# Side-chain changes in a minibinder against a bacterial four helix bundle protein

The surface this binder covers on its target, a bacterial four helix bundle protein, is formed mainly by the two ends of the chain. It takes in the N-terminal loop, the start of the helix that follows, and the largely helical C-terminal stretch. The binder is a helical miniprotein of 68 residues.

Target sequence: MSERINSFRDLKVYAEACCLDLEVFRLSKAFPKEELYSLTDQVRRSSRSIGANLAEAWAKRRYPAHFVSKLTDSDGELQETRHWLGRAQAYGYLTPGQMTALEKQCDQIGGKLGRMIQNPEGFV

Starting binder sequence: MDELIKRLFAEYFDPTDEQLAAFRERLARARERNGGKPLDTEAALRKVVLQFLVVLELIDPEDAEAAQ

Modelled complex:
């Protein structure tokens, strides 16, 4: 049974964004201490911002340009998150399996964001 | 008929005016595919509403199936 959509918290893409930022938090605990105030801080900030921008988009959804603008900001934070994860893998902080799973999560979020940005009212 | 659609949406989501307009276009196309016969049962209209929520990325296709 589908629940009513009352809040940004009810959005599937928001739940997916929260799952991603939690996984980033969990995995980044093992990153070297040298990165704590650099790569680790950056990837935690950007991944958490995906959901924060979705909450703003929801609040502004009656204004399509504002809705799309905040969705685009969320997508931007997703791409920044992908960047930092790629650097983490390059530096040996993530196994290939961990990176593959994270990329799958990013792809799922990015796909939904892209479709929402292209068709925010449901025309076509 | 419009009131039934509003009641069905109220179970799931408050659409904007533009989203509601888009829904009406989708419903019209669904009725054309149905040989011009009305989709006038609550069950038939609910199916179209749930598919529209999938189009908006508010629910996944699996959720729409489970709700039916």
């Amino acid at each position: 049974m589908s629940e009513r959509i009352n809040s940004f918290r009810d959005l599937k893409v928001y739940a997916e964004a929260c799952c991603l930022d939690l996984e980033v938090f969990r995995l980044s605990k093992a990153f070297p201490k040298e990165e704590l105030y650099s790569l680790t801080d950056q990837v935690r900030r950007s991944s958490r911002s995906i959901g924060a921008n979705l909450a703003e988009a929801w609040a502004k959804r009656r204004y399509p340009a504002h809705f799309v603008s905040k969705l685009t900001d969320s997508d931007g934070e997703l791409q920044e998150t992908r960047h930092w994860l790629g650097r983490a893998q390059a530096y040996g902080y993530l196994t290939p399996g961990q990176m593959t799973a994270l990329e799958k999560q990013c792809d799922q979020i990015g796909g939904k964001l892209g479709r929402m940005i292209q068709n925010p009212e449901g025309f076509v | 008929m419009d009131e039934l659609i509003k009641r069905l949406f109220a179970e799931y989501f408050d659409p904007t005016d533009e989203q509601l307009a888009a829904f009406r276009e989708r419903l019209a196309r669904a009725r054309e595919r149905n040989g011009g016969k009305p989709l006038d049962t609550e069950a038939a209209l609910r199916k179209v509403v749930l598919q529209f929520l999938v189009v908006l990325e508010l629910i996944d296709p699996e959720d729409a199936e489970a709700a039916q």

All the structures here are computed, and the outcomes are judged from their modelled interfaces, not measured. Each round changes the parent, meaning the best binder so far, and is compared with it.

## Round 1: L50->H

With L50->H, predicted binding is greatly reduced. Binder L50, in helix 3, has no consistent contact with the target, yet the histidine variant cannot be placed reliably. The contacts do not explain this, though a polar ring may disturb the binder's own hydrophobic packing. The leucine stays.

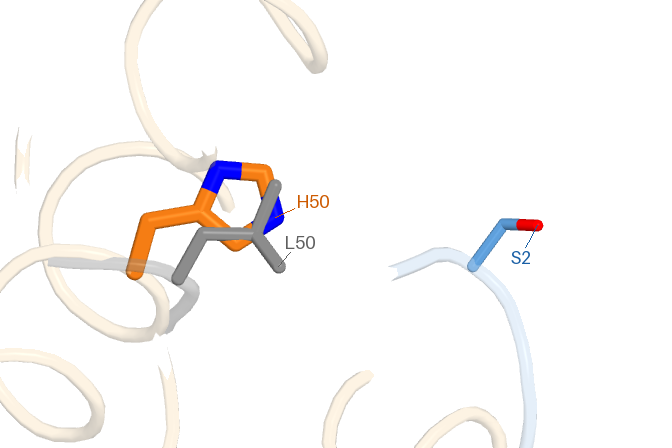
Binder change L50->H, with the old side chain in gray, the new one in orange and target S2 in blue. The close-ups each come from a single predicted structure, whose polar contacts are dashed; the text counts only contacts that most of the models share.

## Round 2: A66->L

Changing A66->L in helix 4 sends computed binding sharply down. The alanine only grazes target M1, and with leucine the complex has no dependable arrangement. The extra bulk may be hard to accommodate, but so faint a contact gives little to go on. The parent keeps its alanine.

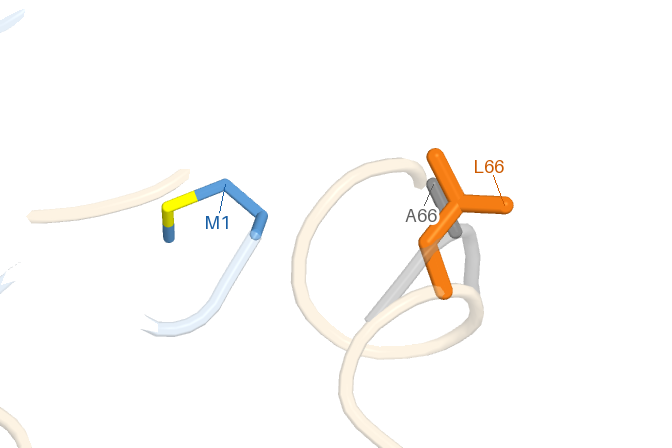
Binder change A66->L, shown with target M1.

## Round 3: A22->M

A22->M makes the modelled interaction much weaker. In the parent, this helix 2 alanine lies against target G122 and F123, whereas the methionine variant's placement is uncertain. A methyl group facing a glycine lets two helices approach closely, and a long side chain probably holds them apart. The change is dropped.

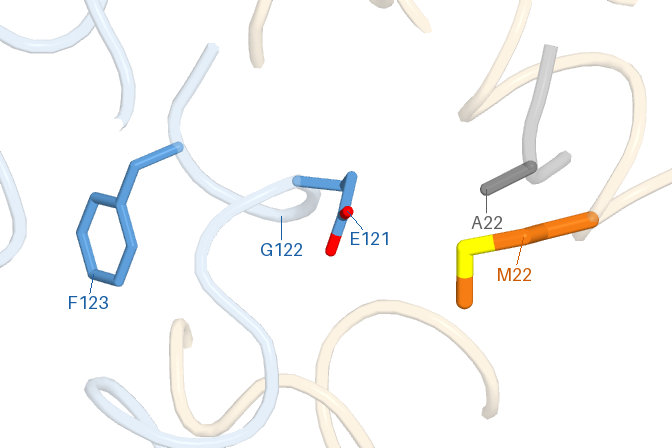
Binder change A22->M, with target E121, G122 and F123.

## Round 4: E18->S

With E18->S in helix 2, predicted binding is improved. The glutamate rests against target E121, putting like charges together. Serine instead hydrogen bonds to the backbone of that residue and touches target V124, so relief of repulsion and a closer fit are both plausible reasons.

The binder also shifts. Its Q19 leaves target E121 to hydrogen bond with the G122 backbone, and its L56 settles against target G122 and F123. Binder F13 and A22 lose contact with target I5 and G122, respectively. This variant becomes the parent.

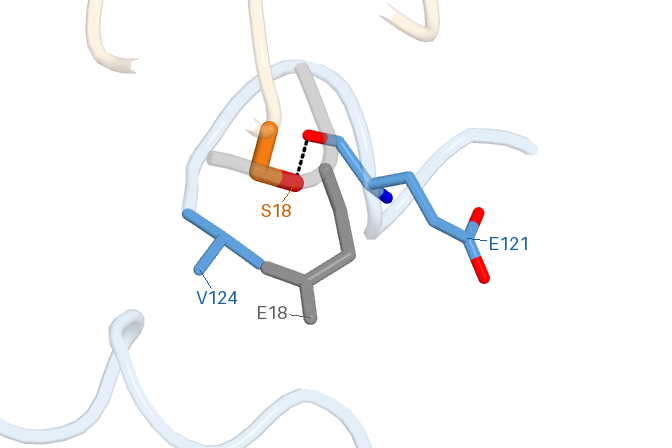
Binder change E18->S, with target E121 and V124.

## Round 5: E11->D and V55->E

Made together, E11->D and V55->E raise computed binding. In the loop after binder helix 1, E11 only brushes target S2, E3 and R4, while D11 forms a main-chain hydrogen bond with the backbone of R4. At binder position 55, in helix 3, both valine and glutamate just skim target R115 and N119. Elsewhere, binder R26 gains a hydrogen bond to target N119. The new bonds may account for the gain, but neither change can be credited alone. Both are carried forward.

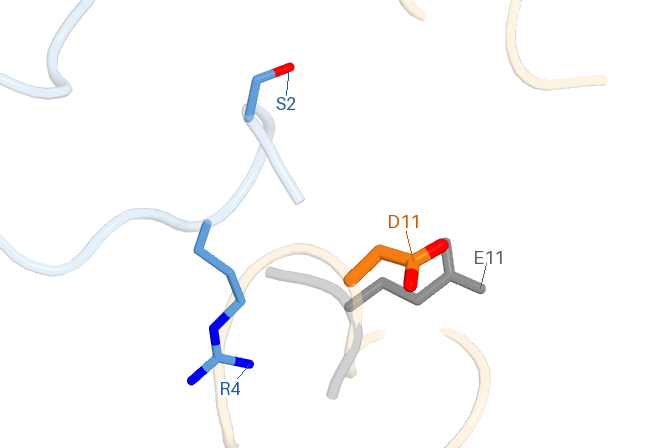
Binder change E11->D, with target S2 and R4.

## Round 6: E57->S

The modelled interaction gets stronger with E57->S. In the loop after binder helix 3, the glutamate forms salt bridges with target K112 and R115 and leans on M116. Serine gives up the bridges but hydrogen bonds to R115 and the K112 backbone, staying in contact with K112 and M116. Binder Y12 also gains a hydrogen bond to target E3. Exposed salt bridges often contribute little because water competes for the charges, and close hydrogen bonding seems worth more here. S57 joins the parent.

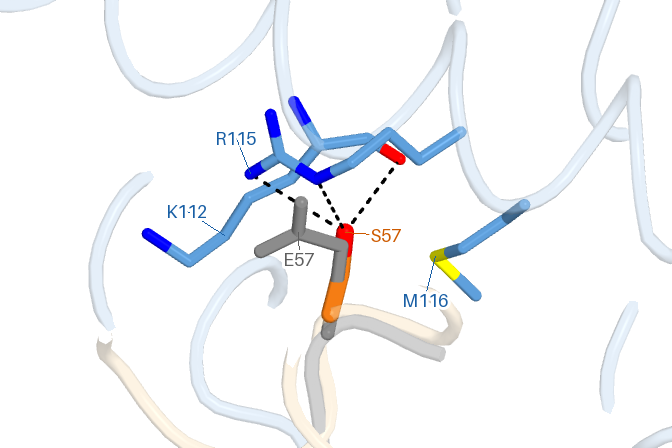
Binder change E57->S, with target K112, R115 and M116.

## Round 7: E55->W

E55->W lowers computed binding. The parent's glutamate now lies against target N119, and tryptophan keeps that contact while adding a hydrogen bond to it. However, binder A22 parts from target E121, and the hydrogen bonds from binder Y12 to target E3 and from binder S57 to the target K112 backbone disappear. The large ring appears to gain locally at the expense of the wider fit. E55 stays.

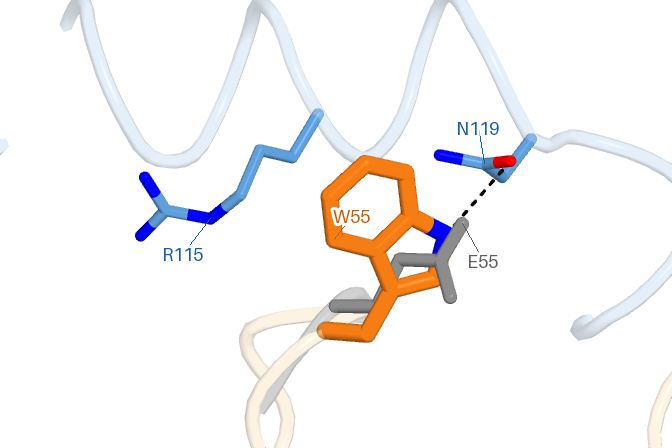
Binder change E55->W, with target R115 and N119.

## Round 8: D14->S

After D14->S, predicted binding is reduced. This loop aspartate forms a salt bridge with target R4, which serine replaces with a hydrogen bond. Binder Y12 also loses its hold on target E3. The charge pair probably helps anchor the loop along the target's N-terminus in a way a neutral hydroxyl cannot. The aspartate is retained.

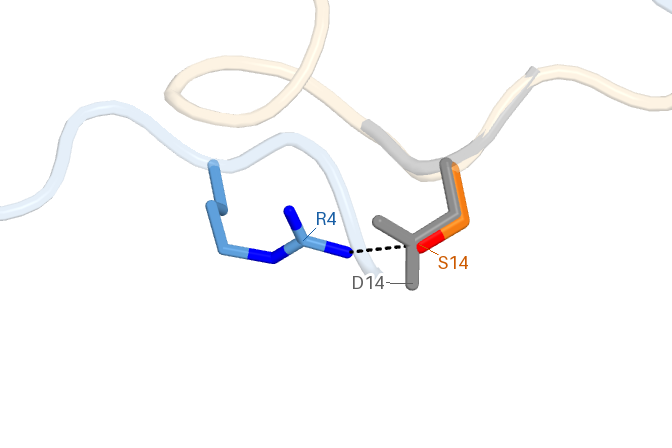
Binder change D14->S, with target R4.

## Round 9: T16->D

Computed binding falls steeply with T16->D. The loop threonine hydrogen bonds to the backbone of target V124, which aspartate hardly contacts. Binder S18 loses its contacts with target E121 and V124, and binder Y12 its bond to target E3. Since V124 ends the modelled chain and E121 is close by, a carboxylate probably meets an already negative patch while removing a useful donor. The parent keeps T16.

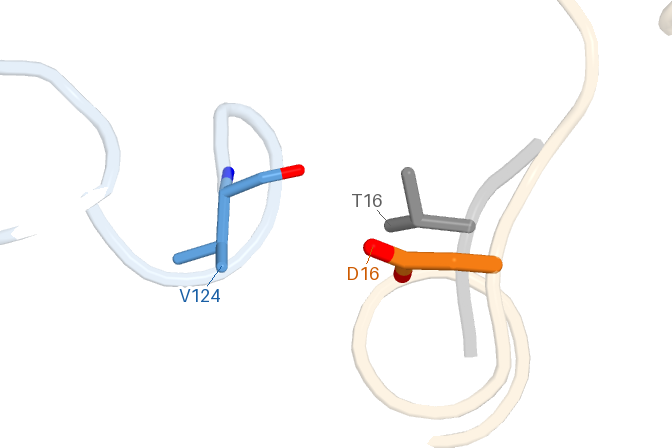
Binder change T16->D, with target V124.

## Round 10: S18->N

S18->N leaves predicted binding essentially unchanged. Asparagine still sits against target V124 but lacks serine's hydrogen bond to the E121 backbone, and binder Q19 fits less closely against target G122. That serine bond therefore looks dispensable. What serine and asparagine share, and glutamate lacks, is a short neutral side chain in contact with V124. With nothing gained, S18 stays.

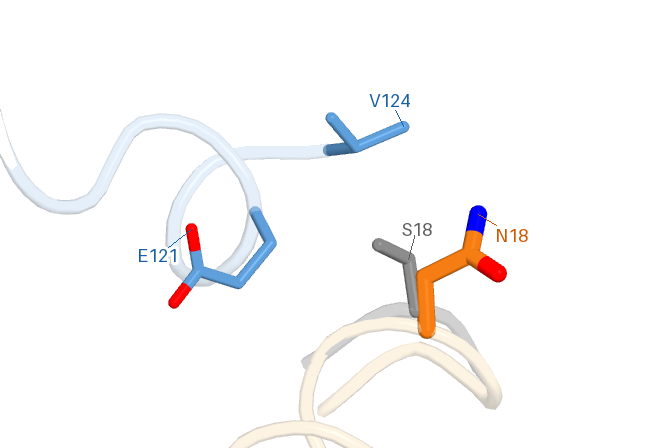
Binder change S18->N, with target E121 and V124.

## Round 11: E55->D

With E55->D, the modelled interaction holds about level. The shorter acid gives up glutamate's close contact with target N119 and only brushes that residue and R115. This contact seems to contribute little, as might be expected at the edge of an interface. The parent is kept.

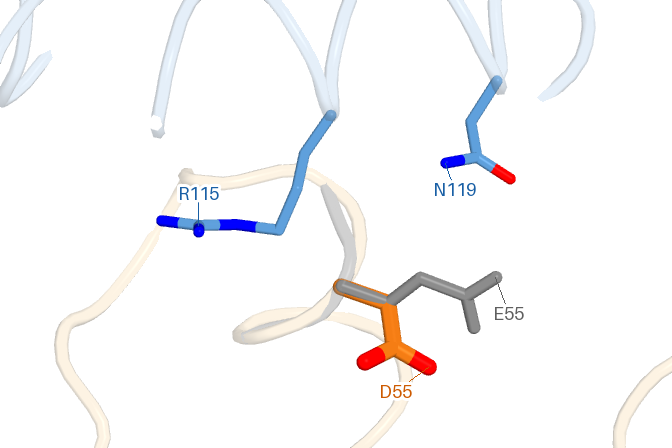
Binder change E55->D, with target R115 and N119.

## Round 12: S57->Q

S57->Q greatly reduces predicted binding. Glutamine still hydrogen bonds to target R115 and touches M116, but loses serine's contacts with K112, including the backbone bond. Binder Y12, A22 and L56 also lose contacts with target E3, E121 and N119, respectively. Glutamine and glutamate are similar in length and both do worse than serine, which suggests that this loop needs a small residue to sit close to the target helix. S57 remains.

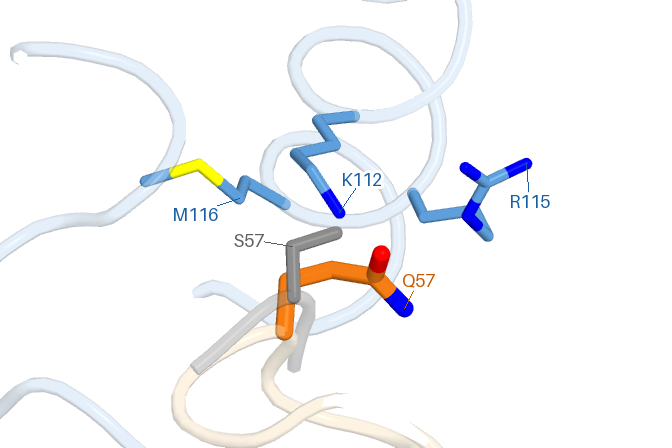
Binder change S57->Q, with target K112, R115 and M116.

## Round 13: R26->G and E55->I

Combining R26->G and E55->I makes the modelled interaction far weaker. In the parent, R26 on helix 2 hydrogen bonds to target N119 and forms a salt bridge with E121, while binder E55 rests against that same asparagine. The variant has no trustworthy docking position. Glycine removes the arginine's contacts and tends to destabilize helices, but the isoleucine may contribute too, and the effects cannot be separated. Neither change is kept.

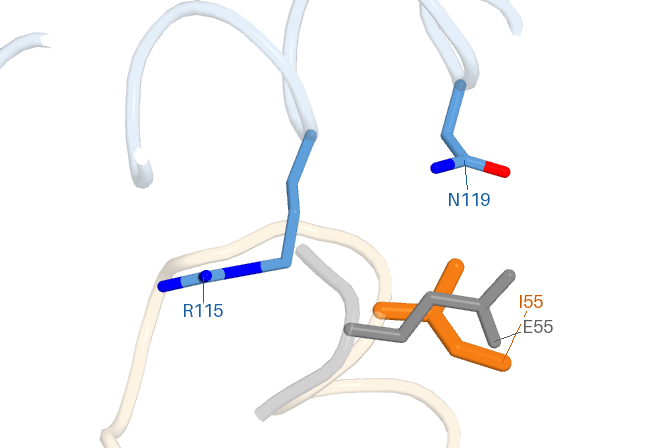
Binder change E55->I, with target R115 and N119.

## Round 14: F13->Q

On changing F13->Q, computed binding drops a long way. Both side chains make only glancing contact with target R4 and I5, so direct contacts do not explain the drop. Nearby, binder D11 loses its backbone bond to target R4, and binder Y12 its bond to target E3. The aromatic ring may support the loop shape that presents those neighbours. F13 stays.

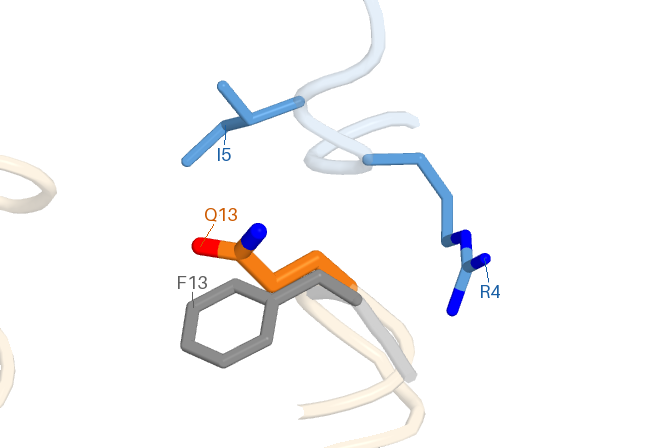
Binder change F13->Q, with target R4 and I5.

## Round 15: D11->N

Predicted binding is about the same after D11->N. Aspartate and asparagine both make the main-chain hydrogen bond to the backbone of target R4. As they are similar in shape and the bond does not use the side chain, the negative charge appears unnecessary. The parent retains D11.

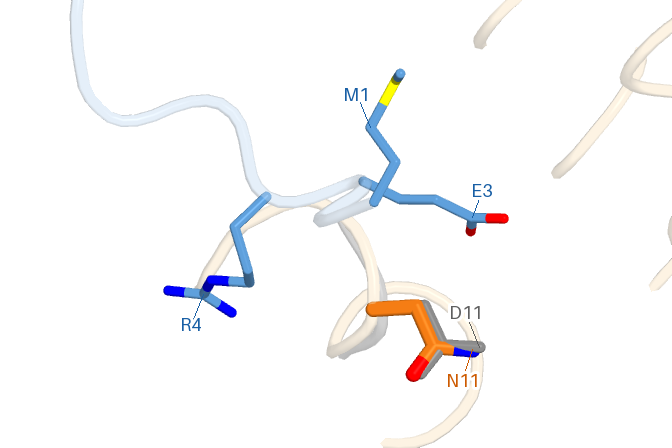
Binder change D11->N, with target M1, E3 and R4.

## Round 16: Q19->N

Q19->N in helix 2 weakens the modelled interaction severely. Asparagine still touches target G122 but loses glutamine's hydrogen bond to its backbone, probably because the amide falls one methylene short. Binder D11 and Y12 also lose their bonds to target R4 and E3. Binder F13 gains contacts with target I5, W58 and F123, which evidently do not compensate. Q19 is kept.

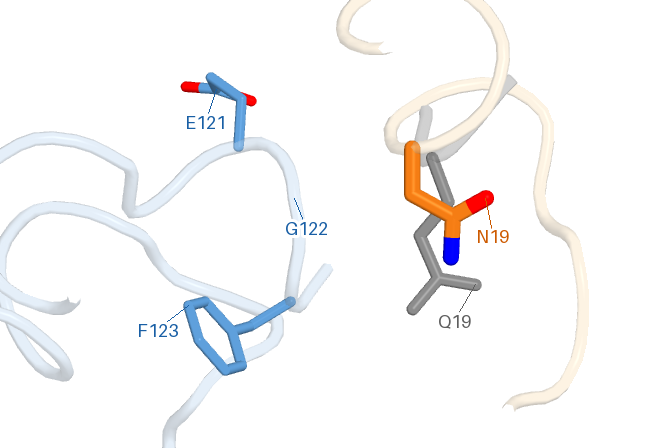
Binder change Q19->N, with target E121, G122 and F123.

## The final design

The best design is the one from round 6, carrying E11->D, E18->S, V55->E and E57->S. Its predicted binding is much improved over the start, and its interface is modelled with confidence.

Final binder sequence: MDELIKRLFADYFDPTDSQLAAFRERLARARERNGGKPLDTEAALRKVVLQFLVELSLIDPEDAEAAQ

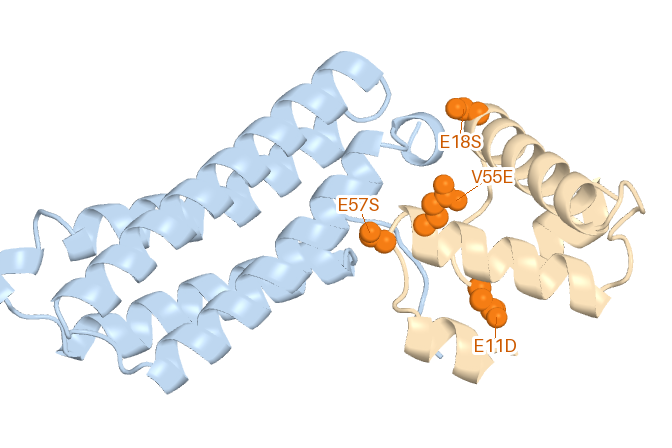
The whole final complex, with the target in pale blue, the binder in pale orange and the side chains that differ from the start as orange spheres.

## What this target wants from a binder

Along the target's N-terminal loop, the predictions favor backbone hydrogen bonds from binder positions 10 to 12 to target R4 and I5, supported by an acid at binder position 14 paired with R4. Binder position 11 accepts aspartate or asparagine, while position 13 does far better with phenylalanine than glutamine.

At the target's C-terminus, they favor neutral side chains of suitable reach on the binder: threonine at 16, serine or asparagine at 18, glutamine at 19 and a small alanine at 22. Binder R26 complements target N119 and E121, and binder L56 and L58 cover target F123, though none of these binder residues is changed on its own.

Facing target K112, R115 and M116, a small hydrogen-bonding serine is preferred at binder position 57. Binder D60 and D63, both untested, supply salt bridges to target K112 and K12, and either acid serves at binder position 55.

The predictions argue against acids at binder positions 16 and 18, long side chains at 22 and 57, and tryptophan at 55. They also favor keeping binder F13, L50 and A66, where the changes tried are very costly despite little direct contact with the target.